The site on this bacterial reactive intermediate/imine deaminase poses a mixed chemical problem. An exposed strand offers backbone hydrogen bonds, while around it lie aromatic, aliphatic and charged side chains. A binder must pair with the strand and suit these neighbours too.

Target sequence: MPFSPGVLAGSTLYVAGHLGRDPVTSQLAKGGIEGETRQALANIGEVLKAAGMSFRDVTTVTAFITDFKEFDRFNTVYREFFPKDPPARATVQVAALNAGARVELQMIAVKP

Starting minibinder, 71 residues: SEDRDYYEVSLRLGNLQFEMALPKRVASDPDLIRRLFYDAVEDSRGSVSERSIESAFNELMARLRALARRS

Folding the sequences together gives this model.
Amino acid sequence: MPFSPGVLAGSTLYVAGHLGRDPVTSQLAKGGIEGETRQALANIGEVLKAAGMSFRDVTTVTAFITDFKEFDRFNTVYREFFPKDPPARATVQVAALNAGARVELQMIAVKP
Amino acid sequence: SEDRDYYEVSLRLGNLQFEMALPKRVASDPDLIRRLFYDAVEDSRGSVSERSIESAFNELMARLRALARRS
């Protein structure tokens, strides 16, 4: 499906919540919160790419994690994808995520 | 906490554990901050009352305003 937000002037892409699921097996990536975070961001990267966008176009991120003791480990991987001028982000602890996931990410991206 | 181009705020209120990281260029946009906060907190499915959530938002804004004054 082509993207509503693939438009070059003022287009907004709403990226729904993504878990760190392997796109082939649908199972959570190994390696704890780091592995799940990297996979979730990789999956979102494919959604952005299909819309003609990149992580530079992301304006807001909402992160859900199940254990704030793991926040620094999550954040270390997250910064690999947003090394400069990262977007606004809210991170909140939730009781549980689908499939027993440790992290879920949703985003809004805007292309001029 | 504060970085060169960022404000970072962590809150704990009851069972709510929350962190917000904002580029300084958007920290003066209270509508964006409110939307980001409430979208995250309402989706968390926590057992925090509406009054407690509003109190947390007011604390967030107070801490962001204090950080901006130091800048």

All structures and binding effects here are inferred by computation, not measured.

The binder's second strand pairs with target residues Arg89 to Gln93. Its first helix lies across the adjoining sheet, and its first strand reaches the loop at target Pro86. Every swap is in the binder, and each variant is built on and compared with the best design so far.

## Variant 1

On the pairing strand, Glu19 touches target Phe68, Phe71 and Thr91 and forms a salt bridge with Arg89, which binder Ala21 meets only through backbone. What happens with tyrosine in place of Glu19 and glutamate in place of Ala21?

Predicted affinity increases, and both swaps are carried forward. Tyr19 rests against target Phe71, while Glu21 takes over the salt bridge. Together they probably give an aromatic patch a better partner without sacrificing the charge pair.

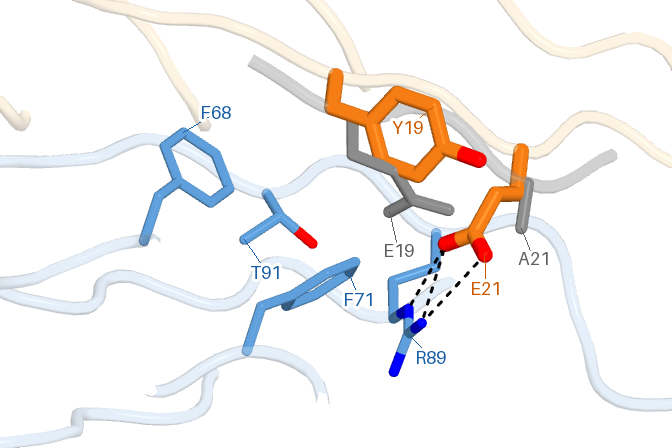
Tyrosine in place of Glu19 and glutamate in place of Ala21 (old side chains gray, new orange), with target Phe71 and Arg89 (blue). Dashes in these pictures mark polar contacts in a single prediction; the description keeps to bonds found in a majority of the models.

## Variant 2

Tyr19 and Glu21 hold those contacts, and helix residue Asp43 grazes target Phe64 and Gln106. What about glutamine in place of Tyr19, tyrosine in place of Glu21 and alanine in place of Asp43?

Computed binding goes down sharply. Gln19 touches target Phe68 and Phe71, and Ala43 meets target Phe64, but the salt bridge disappears, a likely part of the cost.

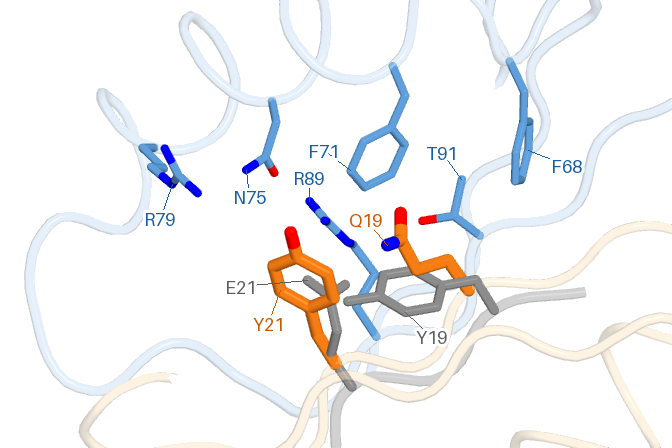
Glutamine in place of Tyr19 and tyrosine in place of Glu21, with target Phe71 and Arg89.

## Variant 3

Loop residue Asn15 has no lasting contact, whereas Tyr19 leans on target Phe71. How do threonine in place of Asn15 and tryptophan in place of Tyr19 fare?

The variant ranks far lower. Trp19 keeps tyrosine's partners, so the contacts do not explain the fall.

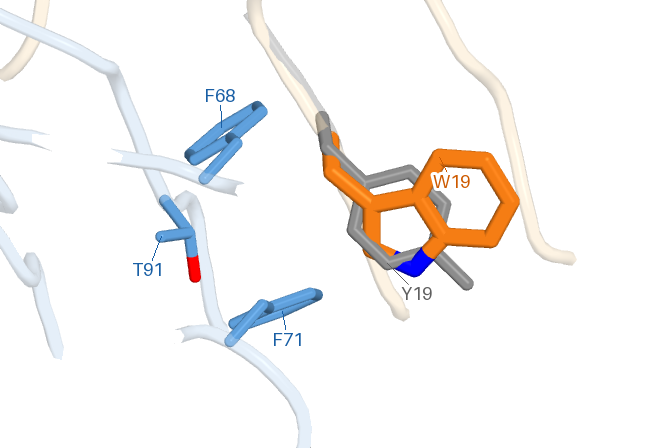
Tryptophan in place of Tyr19, with target Phe68, Phe71 and Thr91.

## Variant 4

Strand residue Gln17 touches target Phe68 and pairs with Gln93's backbone. Binder Arg25 brushes target Asp85 and Pro86 from a loop, and helix residue Leu32 meets target Thr60. What follows from phenylalanine in place of both Gln17 and Arg25, with valine in place of Leu32?

The modelled interface deteriorates greatly. Phe17 retains glutamine's contacts, but Phe25 finds no steady partner and Val32 hardly reaches target Thr60. Looser packing may contribute.

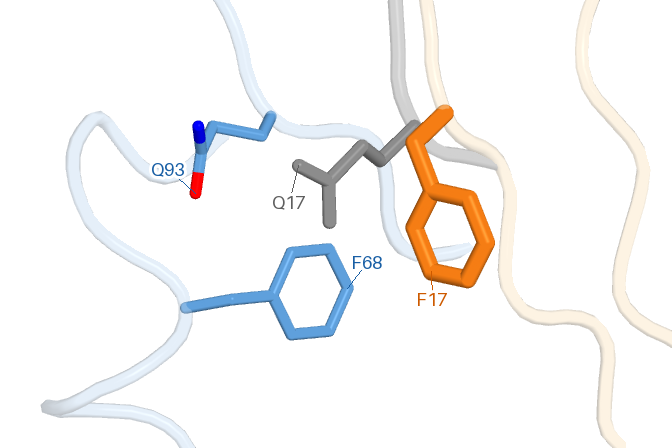
Phenylalanine in place of Gln17, with target Phe68 and Gln93.

## Variant 5

Gln17 lies against target Phe68, and its neighbour Phe18 against target Ala90. Helix residue Ser44 skims target Phe64, Val92 and Val94. What comes of tryptophan in place of both Gln17 and Ser44, with leucine in place of Phe18?

Predicted affinity decreases. Trp17 adds no partner, Trp44 has no stable one, and Leu18 only grazes the target strand, suggesting poorer coverage there.

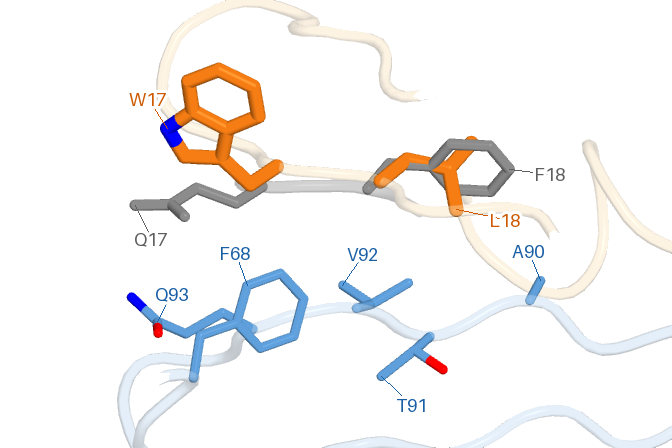
Tryptophan in place of Gln17 and leucine in place of Phe18, with target Phe68 and Ala90.

## Variant 6

Gln17 and Leu32 touch target Phe68 and Thr60 respectively, while strand residue Met20 brushes target Arg89 and Ala90. What about tyrosine in place of Gln17, tryptophan in place of Met20 and glycine in place of Leu32?

This design ranks much lower. Tyr17 keeps glutamine's contacts and Trp20 meets target Ala90, but Gly32 loses target Thr60. Glycine may also destabilize the helix.

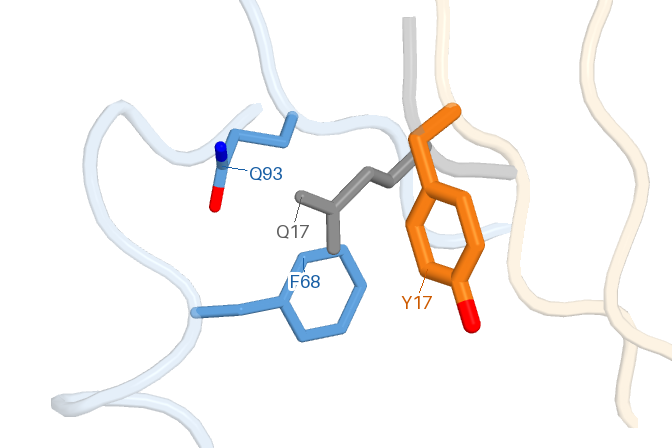
Tyrosine in place of Gln17, with target Phe68 and Gln93.

## Variant 7

Phe18 rests on target Ala90, which Met20 touches lightly. How does the design respond to valine in place of Phe18 and aspartate in place of Met20?

Computed binding drops steeply, and no reliable bound arrangement emerges. Shortening both side chains and bringing charge toward a nonpolar surface may be responsible.

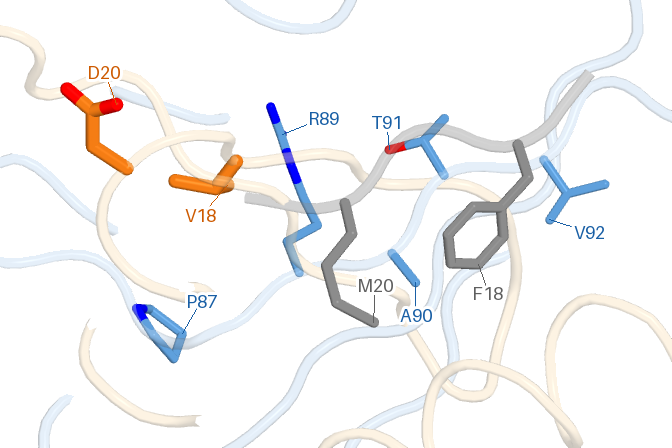
Valine in place of Phe18 and aspartate in place of Met20, laid onto the earlier pose, with target Ala90 and Val92.

## Variant 8

Tyr6, on the first strand, lies against target Pro86 and hydrogen-bonds to its backbone. Helix residue Leu36 covers target Ala88 to Ala90. What do tryptophan in place of Tyr6 and phenylalanine in place of Leu36 do?

The modelled interface deteriorates. Trp6 disengages, while Phe36 additionally reaches target Thr60 and Val61. Binder Leu32 and Arg35 lose target Thr60 and Ile108 respectively, so the ring may crowd its neighbours.

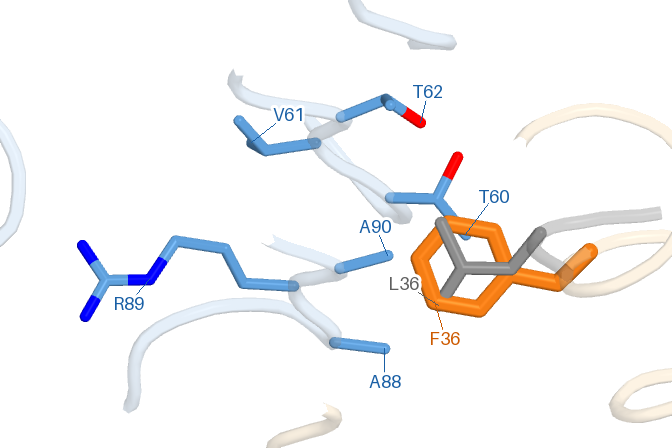
Phenylalanine in place of Leu36, with target Thr60, Val61 and Ala90.

## Variant 9

Strand residue Leu16 sits against target Val92, and Leu32 against target Thr60. What results from lysine in place of Leu16 and arginine in place of Leu32?

Predicted affinity decreases. Lys16 merely brushes target Gln93 and Val94, and Arg32 hydrogen-bonds to target Thr59's backbone. That bond apparently cannot repay the lost nonpolar packing.

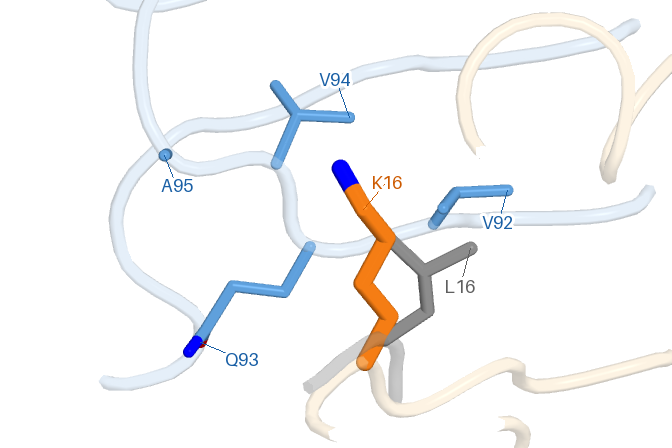
Lysine in place of Leu16, with target Val92, Gln93 and Val94.

## Variant 10

Leu16 touches target Val92, and Glu21 pairs with target Arg89. What about asparagine in place of Leu16 and aspartate in place of Glu21?

The variant ranks lower. Both residues keep their partners, salt bridge included, so the cause is unclear. Polar asparagine may suit valine less well.

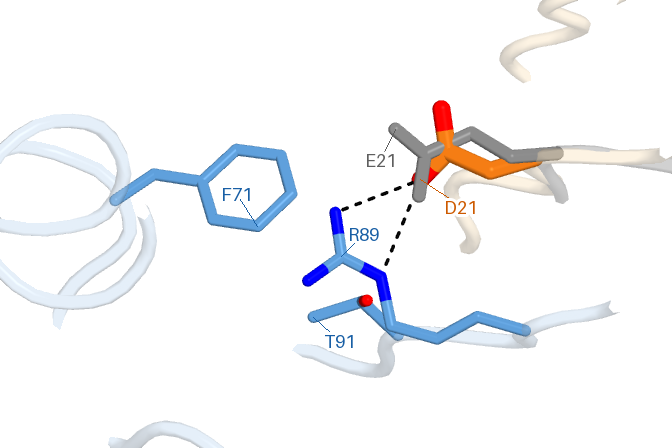
Aspartate in place of Glu21, with target Arg89.

## Variant 11

Tyr6 holds target Pro86, while Leu36 and, lightly, Met20 touch target Arg89 and Ala90. How do tryptophan in place of Tyr6, alanine in place of Met20 and phenylalanine in place of Leu36 fare?

Computed binding goes far down, leaving the binder's placement uncertain. Only Ala20 distinguishes this from variant 8, suggesting that methionine supplies useful packing.

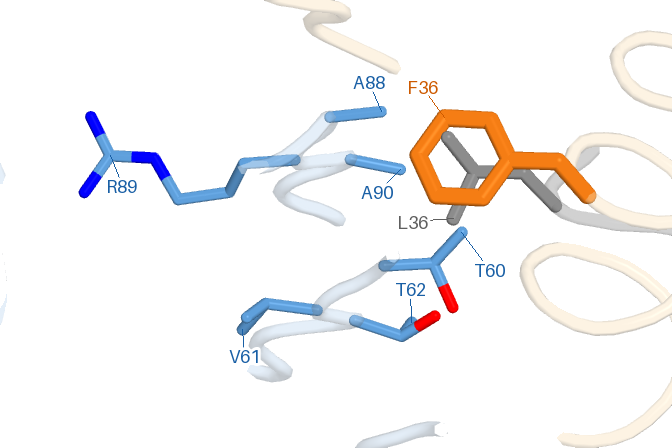
Phenylalanine in place of Leu36, with target Ala88, Arg89 and Ala90.

## Variant 12

Met20 and Leu36 both face target Arg89 and Ala90. What if arginine in place of Met20 accompanies phenylalanine in place of Leu36?

The design ranks far lower and yields no trustworthy model of the complex. Charge and extra bulk may be hard to accommodate over target Ala90.

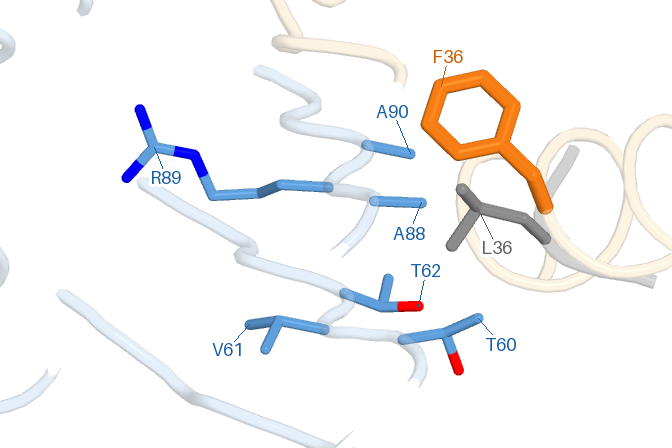
Phenylalanine in place of Leu36, laid onto the earlier pose, with target Thr60 and Ala90.

## Variant 13

Gln17 contacts target Phe68 and Gln93, while helix residue Gly46 has no steady partner. What follows from lysine in place of Gln17 and valine in place of Gly46?

Predicted affinity is about unchanged, and neither swap is kept. Lys17 preserves the contacts and also packs against target Gln93, while Val46 stays clear. One long, flexible side chain seems able to replace another.

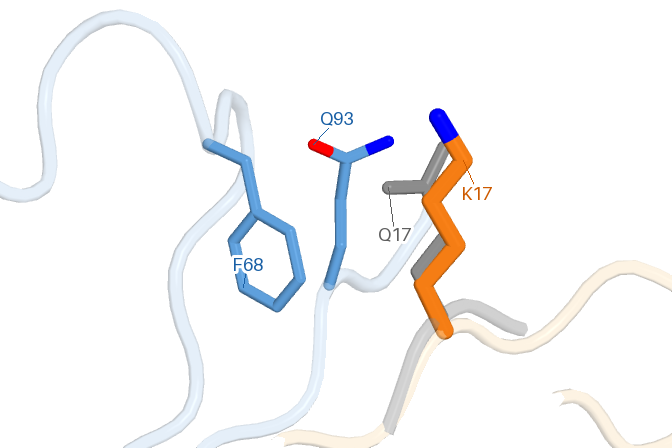
Lysine in place of Gln17, with target Phe68 and Gln93.

## Variant 14

Leu32 meets target Thr60, and Asp39, on the same helix, skims target Thr62, Phe64, Gln106 and Ile108. What about phenylalanine in place of Leu32 and serine in place of Asp39?

The variant ranks about level and is not carried forward. Phe32 touches target Thr60 and Ala88, and Ser39 hydrogen-bonds to target Thr62, but binder Arg35 leaves target Ile108. Gains and losses may cancel.

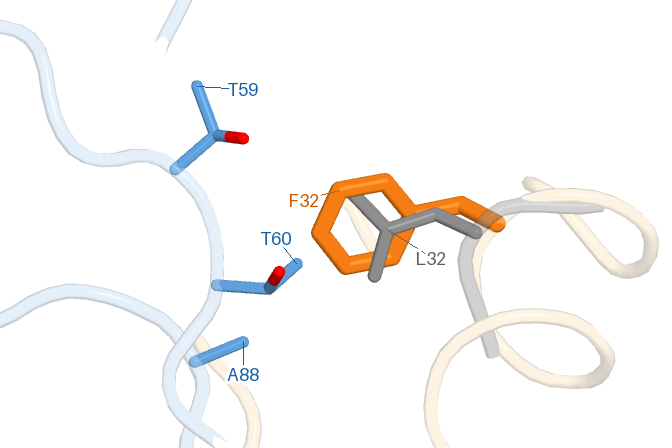
Phenylalanine in place of Leu32, with target Thr60 and Ala88.

## Variant 15

Tyr6 engages target Pro86, whereas loop residue Asp3 and strand residue Arg12 lack lasting contacts. What happens with glycine in place of Asp3, tryptophan in place of Tyr6 and valine in place of Arg12?

Computed binding holds roughly steady, so the best design so far stands. Trp6 disengages, but binder Arg25 hydrogen-bonds to the backbone of target Asp85 and Pro86, perhaps compensating.

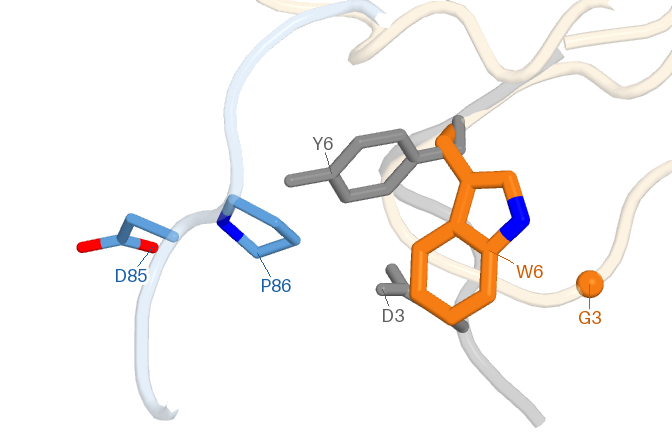
Tryptophan in place of Tyr6 and glycine in place of Asp3, with target Asp85 and Pro86.

## Variant 16

Met20 lightly touches target Arg89 and Ala90, as Arg25 does target Asp85 and Pro86. How do tyrosine in place of Met20 and lysine in place of Arg25 fare?

The modelled interface deteriorates markedly. Tyr20 meets target Ala90, and Lys25 has no stable contact. The contacts explain little, though a rigid ring may fit less well than methionine.

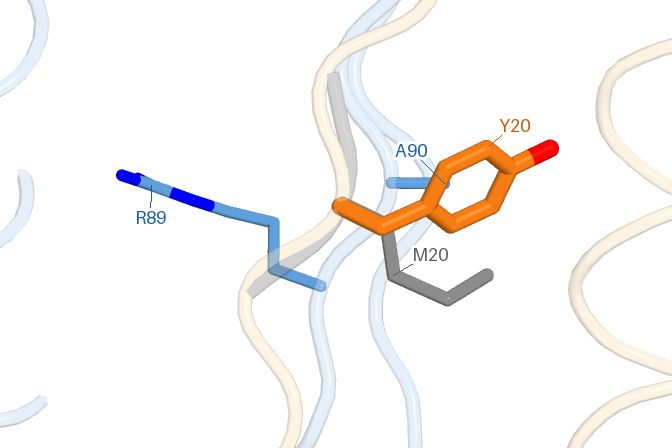
Tyrosine in place of Met20, with target Arg89 and Ala90.

## Variant 17

Phe18 rests on target Ala90, Asp43 grazes target Phe64 and Gln106, and Arg70, on the binder's second helix, has no steady partner. What comes of methionine in place of Phe18, lysine in place of Asp43 and alanine in place of Arg70?

Predicted affinity increases, and all three swaps are kept. Met18 settles on target Val92 and Met20 on target Ala90, while Ala70 stays clear. Lys43 lies along target Phe64 and Leu97 and forms a salt bridge with target Glu104. Its hydrocarbon stem and charged tip plausibly suit that mixed patch, though no swap can be credited alone.

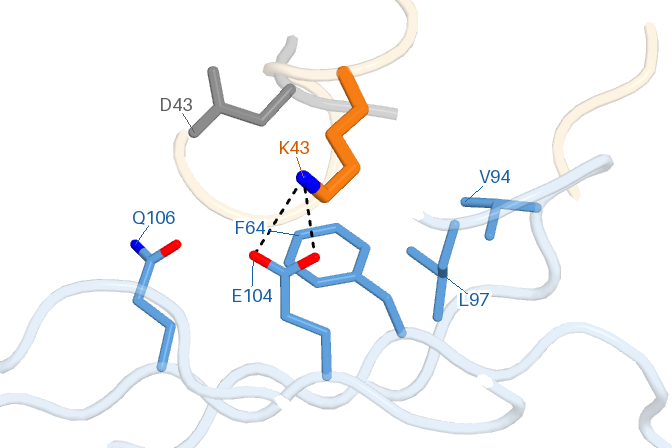
Lysine in place of Asp43, with target Phe64, Leu97 and Glu104.

## What the target wants

Variant 17, which retains the swaps of variant 1, is the best overall and ranks far above the start.

Final sequence: SEDRDYYEVSLRLGNLQMYMELPKRVASDPDLIRRLFYDAVEKSRGSVSERSIESAFNELMARLRALARAS

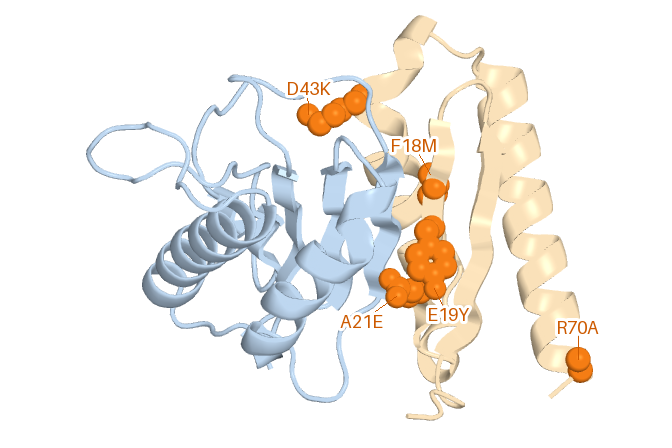
The final complex, target pale blue and binder pale orange, with side chains that differ from the start as orange spheres.

The predictions favor a strand whose residues 17, 19 and 21 pair with the backbone of target Gln93, Thr91 and Arg89. Its preferred side chains are glutamine or lysine at 17 beside target Phe68, tyrosine at 19 against target Phe71, and glutamate at 21 for the salt bridge. Alternating with these, the binder's nonpolar Leu16, Met18 and Met20 cover target Val92 and Ala90.

On the helix, the models favor leucine or phenylalanine at 32 against target Thr60, leucine at 36 over target Ala88 to Ala90, and lysine at 43 near target Glu104. Binder Tyr6 and Pro23 hold target Pro86 to Ala88, and binder Arg35 covers target Ile108.

The predictions argue against replacing Met20, and against aromatic rings at binder positions 17 and 36, tryptophan at 19, polar residues at 16, leucine or valine at 18, and small or charged residues at 32. These swaps all come in combinations, so their individual costs remain inferences.